# Design review: an antibody Fv against a Flavobacteriaceae DUF4625 protein

The binder covers a surface of strands and adjoining loops on a DUF4625 domain-containing protein from Flavobacteriaceae. The surface mixes aliphatic, aromatic and acidic side chains.

Target sequence: MMIMRKYALIFIFFFSLLTSCSLDDNTNEYDYYLEILPIESVDVPTQFVHGETYEISMTYTKPSPCYQFNDFIYEINGSERTVAIVNTVYYNGESNCIGDEEEITVSFNFSVLGHDTYVFKFFQGEDSQGIDQYYIVEVPVVDE

Starting Fv: VH: QVQLQESGPGLVKPSQTLSLTCSFSGFSISSWFYYYGWIRQPSGKGLEWLAYIFLTDDIQYNPSLKSRLTISKDTSKNQVSLKITSVTAADTAVYFCARWRRRKPSYWGQGTLVTVSS VL: DIQMTQSTSSLSASVGDRVTITCRASQRIDKYLAWYQQKPGKAVKLLIYYASNLQSGVPSRFSGSGSGTDYTLTISSLQQEDFATYFCQQLLYRTITFGQGTKLEIK

The two are predicted to dock like this:
């Protein structure tokens, strides 16, 4: 089950603190920020059965080794779900961000508690004019 | 059209708390994809970043001023606020609020003058 | 803290001149740099974002370039309305910092 945005932000904060402690093996300082990365593809069922739980998977590109998955933004508005991917970017000098990009797949569990068609809006970055783009997936709910 | 408007007290006495508010129109700050922050400019001098807030809880302050600053976001009023405690004459400046995302254009308010005078 | 240095605080030029303003970061900022224009008593106006992208509504005589630590703003043919102060800003690191400004004056 996806945690509400409020709880996701609390989770992000906790996760960031744990990650900072992990990195202190070789440094004395925290040097990081958060960045929202575009979702490149998704794996979403074509329909939901009411009361069931489904794994929703998303794939994005980690631009360099200094990016680490943090959490999802998960915004609820009626039957709409807006989803975005947050990474923590660790700057520990120039060399820790040198390296190849990498495809990453992350997922969350979604429990179907409503009966109306769900509308998922997966953030896909910006077009050349700076307008935010979304991949929109409508998933109907059946009782069978 | 996105517009930002700062409001503040104009005049504050030393040792008091300076409170500033940035009101947004044409855009809802419930959007989590942007940074919201404050910059100041003393007369005839350069720009100094003070603080930003990203998401609901990712807050960063200018380290030299951190102990005196508080930034907050009120989505119900569509406002971002800044408090600066224990002000001195050095806090006299034009104060700007701004909205940005790293690789995107930024939007700034027109600025509001705050004078700290004994 | 990342220090942004504009080595020239004041620059005199004539209408029609090609003008170059420089900005250097104390560490690599990887094109996370913006250029702003400010006239006395006026709001800050964005000119260039992400080192080289021209903001909508800004004349094409303005251009930005650079990478790593060294960045430039160029005005290809100076106009009367371009006399102002120009600031750079880095946005890579958590502490946001600005250059001191370069004032462009009429010769």
């Amino acid at each position: 089950m996806m945690i509400m945005r409020k709880y996701a932000l609390i989770f992000i904060f906790f996760f960031s603190l744990l990650t900072s402690c992990s990195l202190d093996d070789n440094t004395n300082e925290y040097d990081y920020y958060l960045e929202i990365l575009p979702i490149e593809s998704v794996d979403v069922p074509t329909q939901f059965v009411h009361g069931e739980t489904y794994e929703i998977s998303m794939t994005y590109t980690k631009p360099s080794p200094c990016y680490q998955f943090n959490d999802f933004i998960y915004e609820i508005n009626g039957s709409e779900r807006t989803v975005a991917i947050v990474n923590t970017v660790y700057y520990n000098g120039e060399s820790n961000c040198i390296g190849d990009e990498e495809e990453i797949t992350v997922s969350f569990n979604f429990s179907v508690l409503g009966h109306d068609t769900y509308v998922f809006k997966f953030f896909q970055g910006e077009d050349s004019q700076g307008i935010d783009q979304y991949y929109i997936v409508e998933v109907p709910v059946v009782d069978e | 059209q996105v517009q930002l408007q700062e409001s503040g007290p104009g005049l504050v006495k030393p040792s008091q708390t300076l409170s500033l508010t940035c009101s947004f129109s044409g855009f809802s700050i419930s959007s989590w994809f942007y940074y919201y922050g404050w910059i100041r400019q003393p007369s005839g001098k350069g720009l100094e970043w003070l603080a930003y807030i990203f998401l609901t809880d990712d807050i960063q302050y200018n380290p030299s001023l951190k102990s005196r600053l508080t930034i907050s976001k009120d989505t119900s009023k569509n406002q971002v606020s800044l408090k600066i405690t224990s002000v001195t004459a050095a806090d006299t400046a034009v104060y700007f609020c701004a909205r940005w995302r790293r690789r995107k254009p930024s939007y700034w308010g027109q600025g509001t003058l705050v004078t700290v005078s004994s | 803290d990342i220090q942004m240095t504009q080595s020239t605080s004041s620059l005199s030029a004539s209408v029609g001149d090609r003008v170059t303003i420089t900005c250097r970061a104390s560490q690599r900022i990887d094109k996370y740099l913006a250029w702003y224009q400010q006239k006395p008593g006026k709001a800050v106006k964005l000119l260039i974002y992400y080192a080289s992208n021209l903001q909508s509504g800004v004349p094409s005589r303005f251009s930005g370039s650079g990478s790593g630590t060294d960045y430039t703003l160029t005005i290809s043919s100076l106009q009367q309305e371009d006399f102002a102060t120009y600031f750079c800003q880095q946005l890579l690191y958590r502490t946001i910092t600005f250059g001191q400004g370069t004032k462009l004056e009429i010769k």

Numbering is sequential along each chain and follows no antibody scheme. Binder residues are labelled VH or VL. All structures here are modelled, and every effect on binding is judged by a computed interface score, not by experiment.

In the starting model, the first two VH CDRs rest on target Leu34, Ile36, Ile73, Ala84 and Phe123. The basic CDR-H3 pairs with target Glu35, Glu126 and Asp132, while CDR-L3 lies against target Tyr32, Tyr33 and Tyr91. Each round makes one mutation in the running best, which is initially this design.

## Round 1: VH Leu55Ser

VH Leu55Ser, in CDR-H2, is predicted to weaken binding and is not kept. The leucine lies against target Ile73. The serine variant cannot be placed reliably, so the loss of a hydrophobic contact is only a plausible explanation.

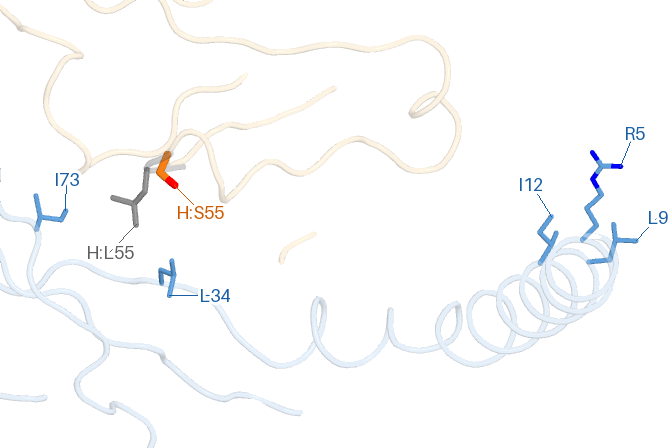
VH Leu55Ser, with the old side chain in gray, the new one in orange, and target residues including Leu9, Leu34 and Ile73 in blue. Throughout, dashed lines are the polar contacts of just the one model drawn; the discussion ignores those that don't recur across predictions.

## Round 2: VH Trp32Leu

VH Trp32Leu, in CDR-H1, is superior by the score and becomes the running best. Leucine touches target Ile73 and Glu75 as tryptophan does, but the binder shifts. VH Phe33 gains target Ile73 and Tyr134, and VH Val2 reaches target Gly130, while VH Arg101 loses its salt bridge to target Asp132. The smaller residue may let the neighboring phenylalanine settle more fully onto the hydrophobic surface.

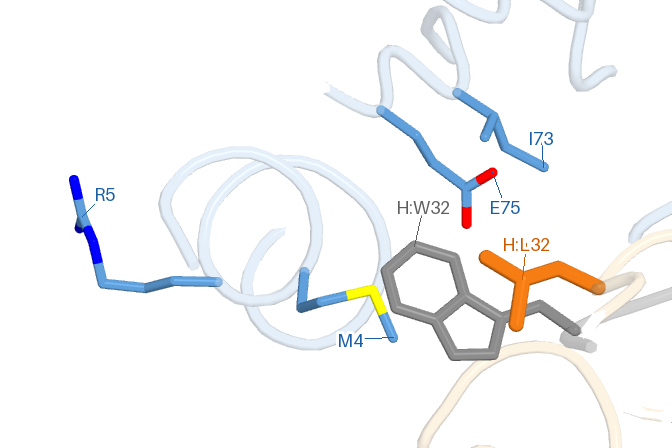
VH Trp32Leu beside target Ile73 and Glu75.

## Round 3: VH Tyr34Thr

With VH Tyr34Thr, the Fv is predicted to bind far more weakly, so tyrosine stays. This CDR-H1 residue hydrogen-bonds to target Glu126 and Asp132 and rests against the latter. Threonine also has a hydroxyl but is probably too short to reach them, although the variant gives no dependable structure to check.

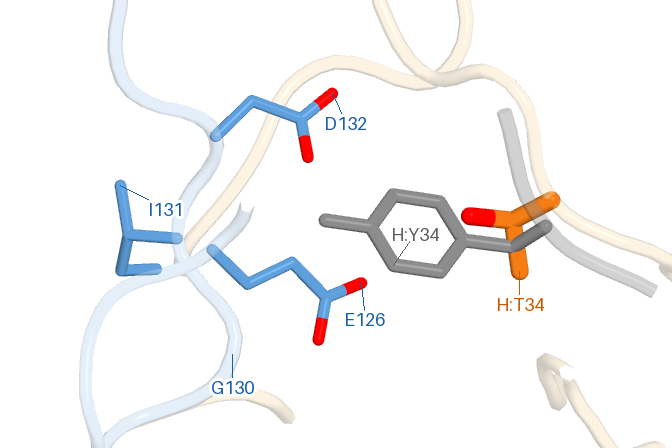
VH Tyr34Thr with target Glu126, Gly130, Ile131 and Asp132.

## Round 4: VH Phe33Glu

VH Phe33Glu is inferior by the score and is set aside. The CDR-H1 phenylalanine sits among target Ile36, Ile73, Ala84, Phe123 and Tyr134. Glutamate keeps only Ile36 and Phe123 of these and brings a negative charge near target Glu126 and Asp132. The binder shifts, and VH Tyr34 loses its hold on target Asp132. Lost packing and charge repulsion probably both contribute.

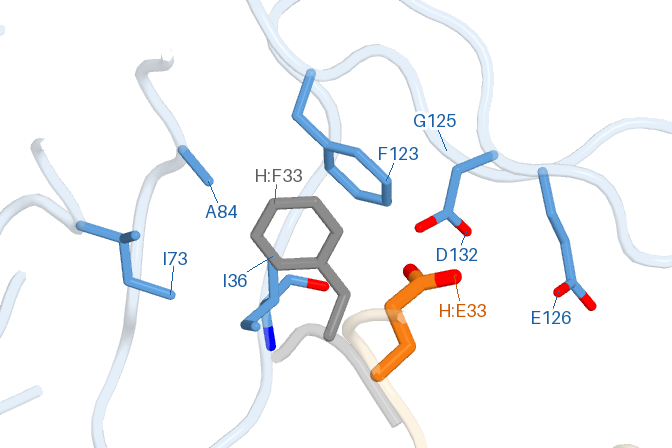
VH Phe33Glu among target Ile36, Ile73, Phe123, Glu126 and Asp132.

## Round 5: VH Leu55Val

Weaker binding is predicted for VH Leu55Val, and the running best stands. Valine still touches target Ile73, but the binder moves. VH Ser31 loses its hydrogen bond to target Asp132 and VH Phe33 leaves target Tyr134, although VH Arg101 regains its salt bridge to target Asp132. Taken with the serine result, this suggests that leucine's reach matters and that being nonpolar is not enough.

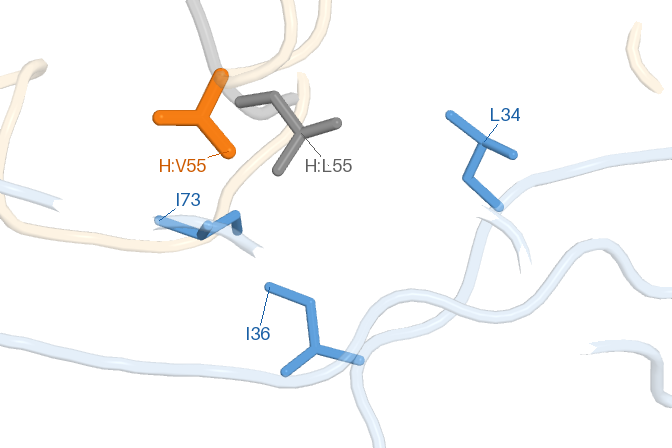
VH Leu55Val with target Leu34, Ile36 and Ile73.

## Round 6: VH Tyr34Arg

VH Tyr34Arg is far inferior by the score and is dropped. Arginine might seem a natural partner for target Glu126 and Asp132, the acids that tyrosine engages, yet no trustworthy binding geometry emerges. Since threonine also fares badly, the site seems to favor a hydroxyl held out on a rigid ring.

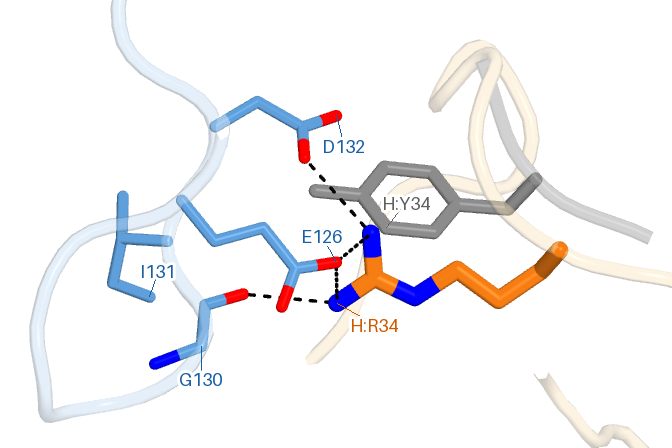
VH Tyr34Arg with target Glu126, Gly130, Ile131 and Asp132.

## Round 7: VH Arg103Ile

VH Arg103Ile, in CDR-H3, leaves predicted binding essentially unchanged and is not carried forward. Arginine forms a salt bridge with target Glu35, which isoleucine only grazes. The bridge appears to add little in this design, perhaps because pairing the charges hardly repays the cost of removing their water.

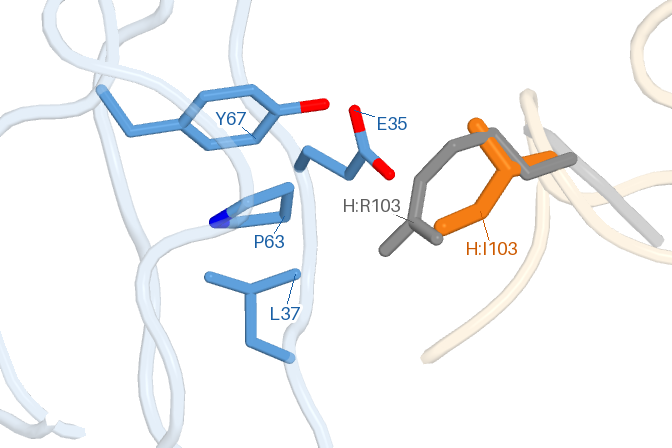
VH Arg103Ile near target Glu35, Leu37, Pro63 and Tyr67.

## Round 8: VL Tyr93Ser

VL Tyr93Ser, in CDR-L3, is predicted to strengthen binding and joins VH Trp32Leu in the running best. Both tyrosine and serine contact target Tyr91. New hydrogen bonds appear elsewhere, from VH Arg103 to target Tyr67 and from VL Asp30 to the backbone of target Cys97. Removing the bulky ring may let the other loops fit more closely.

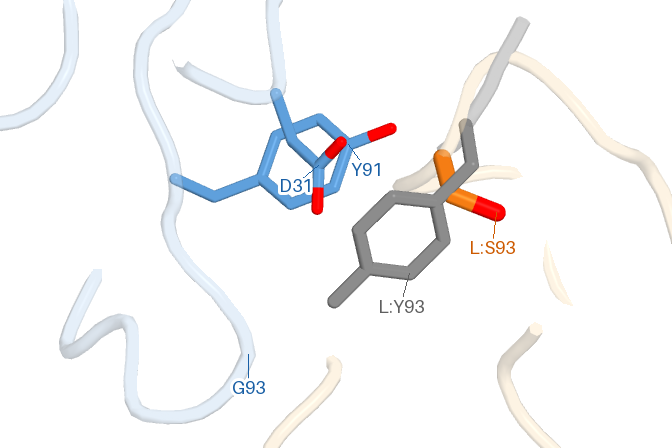
VL Tyr93Ser with target Asp31, Tyr91 and Gly93.

## Round 9: VL Asp30Arg

The VL Asp30Arg variant is predicted to bind more weakly, so aspartate remains in CDR-L1. Aspartate lies against target Asn96 and Cys97 and accepts a hydrogen bond from the latter's backbone. Arginine touches target Tyr91 and Cys97 and bonds to the Tyr91 backbone instead, while VL Gln27 loses contact with target Gly93. The short acceptor seems the better match for this target loop.

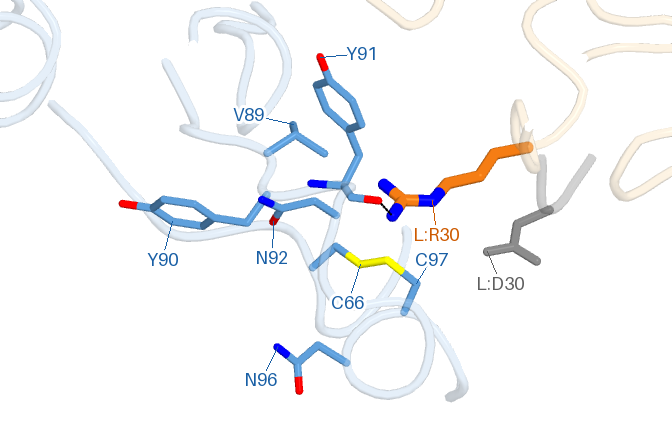
VL Asp30Arg beside target Tyr91, Asn96 and Cys97.

## Round 10: VH Phe54Val

VH Phe54Val is predicted to weaken binding greatly and is discarded. The CDR-H2 phenylalanine covers target Leu34 and Ile36. Valine is probably too small to span both, though the modelled complex is too uncertain to show this.

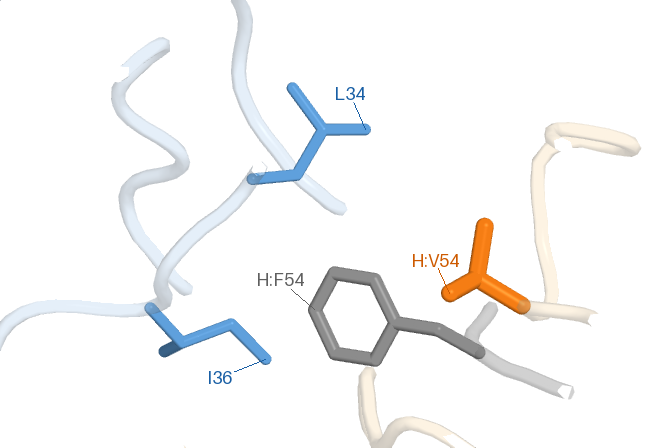
VH Phe54Val with target Leu34 and Ile36.

## Round 11: VH Phe33Arg

By the score, VH Phe33Arg is far inferior, and the running best is unchanged. The Fv binds in a different orientation, where arginine forms a salt bridge with target Glu126, bonds to the backbone of target Ile36 and touches target Phe123. These contacts apparently cannot replace the ring's packing against target Ile73, Ala84 and Tyr134.

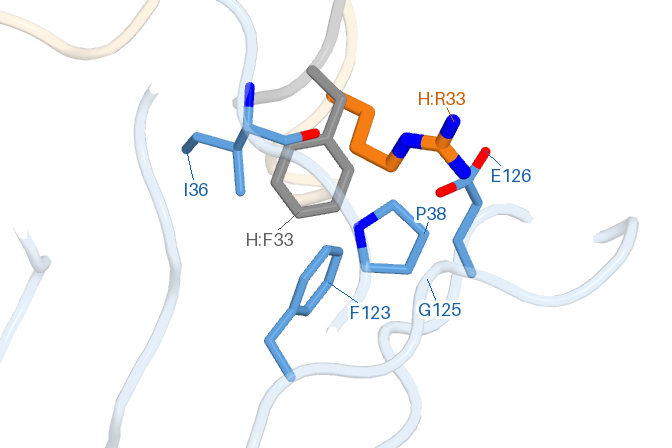
VH Phe33Arg, with the old binder laid onto the new pose, near target Ile36, Phe123 and Glu126.

## Round 12: VH Ser31Gly

Much weaker binding is predicted for VH Ser31Gly, so serine is retained. Its hydroxyl bonds to target Asp132, whereas glycine makes no consistent contact. The binder shifts, and despite some gains elsewhere, VH Phe33 parts from target Tyr134 and VH Tyr34 loses its packing against target Glu126. Serine may hold CDR-H1 in register, a role that flexible glycine would fill poorly.

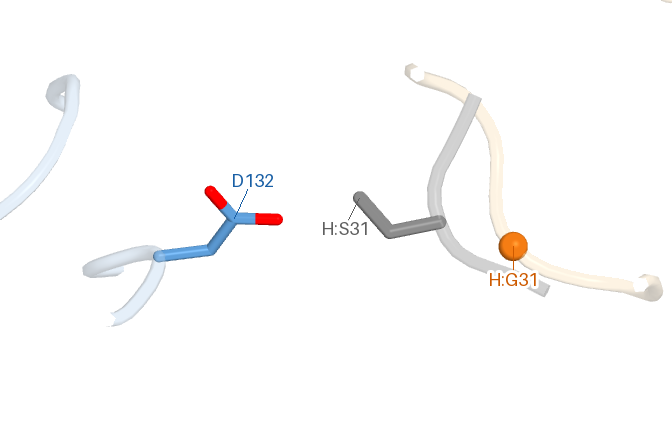
VH Ser31Gly with target Asp132.

## Round 13: VH Phe33Met

VH Phe33Met is far inferior by the score and is not adopted. Methionine keeps target Ile36, Ile73, Ala84 and Phe123 but misses Tyr134. As the binder moves, VH Ser31 loses its bond to target Asp132 and VH Tyr34 its packing against target Glu126. So large a penalty for a conservative change suggests that the flat ring helps position the whole loop.

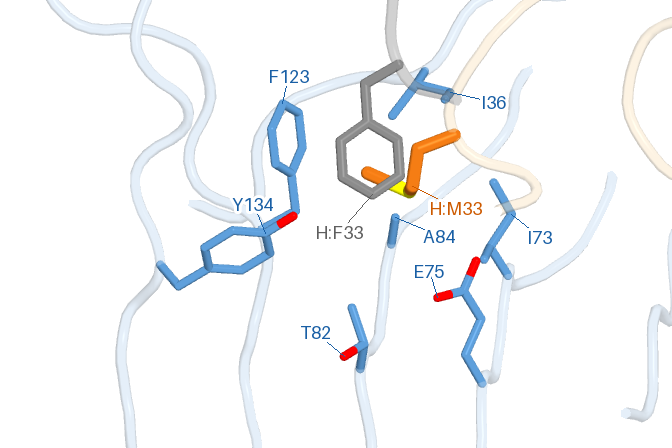
VH Phe33Met among target Ile36, Ile73, Ala84, Phe123 and Tyr134.

## Round 14: VH Tyr107Ser

VH Tyr107Ser, at the end of CDR-H3, is predicted to weaken binding and is left out. Tyrosine rests on target Gly130 and bonds to its backbone, while serine has no lasting contact. The binder shifts, and VH Phe33 trades target Ile73 and Ala84 for Gly125. The tyrosine may brace the Fv in a way that keeps CDR-H1 seated.

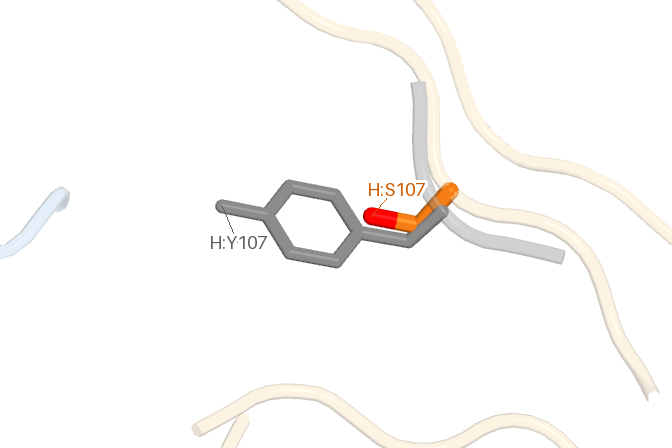
VH Tyr107Ser, with the old binder laid onto the new pose and no target residue close enough to be drawn.

## Round 15: VH Phe33Val

An Fv carrying VH Phe33Val is predicted to bind far more weakly, and phenylalanine stays. Valine reaches only target Ile36 and Phe123, and in the shifted complex VH Tyr34 loses target Asp132. New hydrogen bonds from VL Ser93 and the VH Leu32 backbone seem unable to compensate for the poorly covered hydrophobic patch.

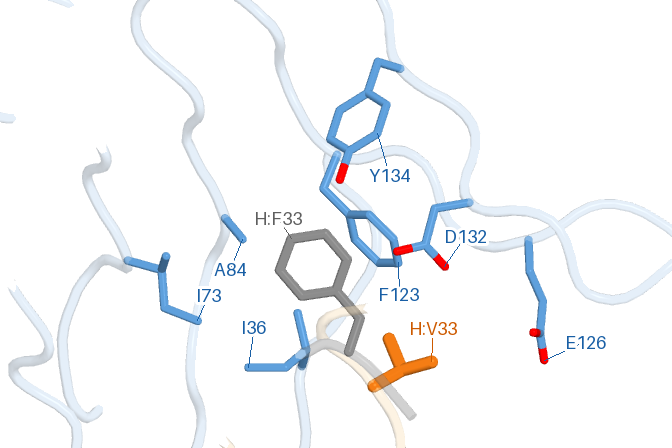
VH Phe33Val among target Ile36, Ile73, Ala84, Phe123 and Tyr134.

## Round 16: VH Arg101Tyr

With VH Arg101Tyr, in CDR-H3, the Fv is predicted to bind more tightly, and the mutation is kept. Tyrosine gives up the salt bridge to target Glu126 but preserves the hydrogen bond to the backbone of target Ile36 and the contact with target Phe123. It adds packing against target Ile36, Gly125 and Glu126. Nearby, VH Arg99 gains packing against target Gly130 and VH Arg102 moves from target Tyr33 to Leu37, while VL Tyr32 loses a bond to target Tyr67. The ring's broader fit plausibly outweighs the lost charge pair.

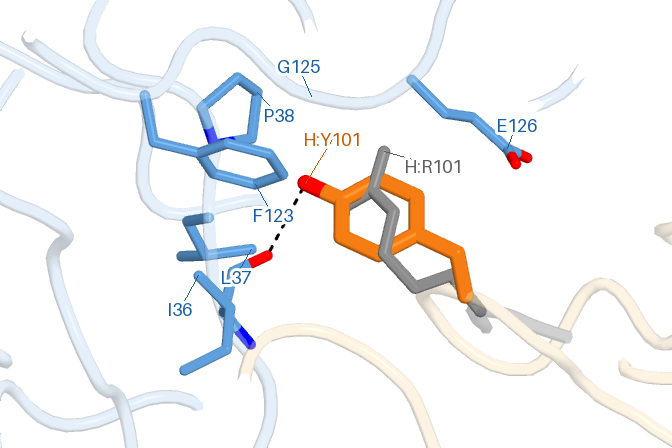
VH Arg101Tyr with target Ile36, Phe123, Gly125 and Glu126.

## The resulting design and what the target favors

The best design overall carries VH Trp32Leu/Arg101Tyr and VL Tyr93Ser. It is far superior to the start by the score, and its interface is modelled with confidence.

Final Fv: VH: QVQLQESGPGLVKPSQTLSLTCSFSGFSISSLFYYYGWIRQPSGKGLEWLAYIFLTDDIQYNPSLKSRLTISKDTSKNQVSLKITSVTAADTAVYFCARWYRRKPSYWGQGTLVTVSS VL: DIQMTQSTSSLSASVGDRVTITCRASQRIDKYLAWYQQKPGKAVKLLIYYASNLQSGVPSRFSGSGSGTDYTLTISSLQQEDFATYFCQQLLSRTITFGQGTKLEIK

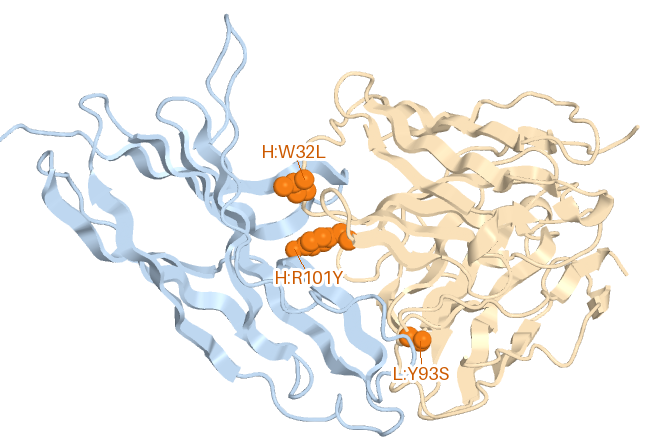
The whole final complex, with the target in pale blue, the binder in pale orange, and the side chains that differ from the start as orange spheres.

The predictions favor aromatic rings over the hydrophobic patch around target Ile36 and Phe123: VH Phe33 at its center, with VH Phe54 and Tyr101 alongside. They also favor neutral hydroxyl donors for target Asp132, from VH Ser31 and Tyr34, and a tyrosine at VH 107 to reach target Gly130. Around this core, leucine is preferred at VH 32 and 55, serine at VL 93 and aspartate at VL 30. VH 103 tolerates isoleucine in the one background tested.

The predictions argue against shrinking VH 31, 34, 54, 55 or 107, against restoring the large rings at VH 32 and VL 93, and against charged or aliphatic replacements for VH Phe33. Although the target is acidic, they give no support to adding positive charge for its own sake: arginine is inferior by the score to the retained residue at VH 33, VH 34, VH 101 and VL 30.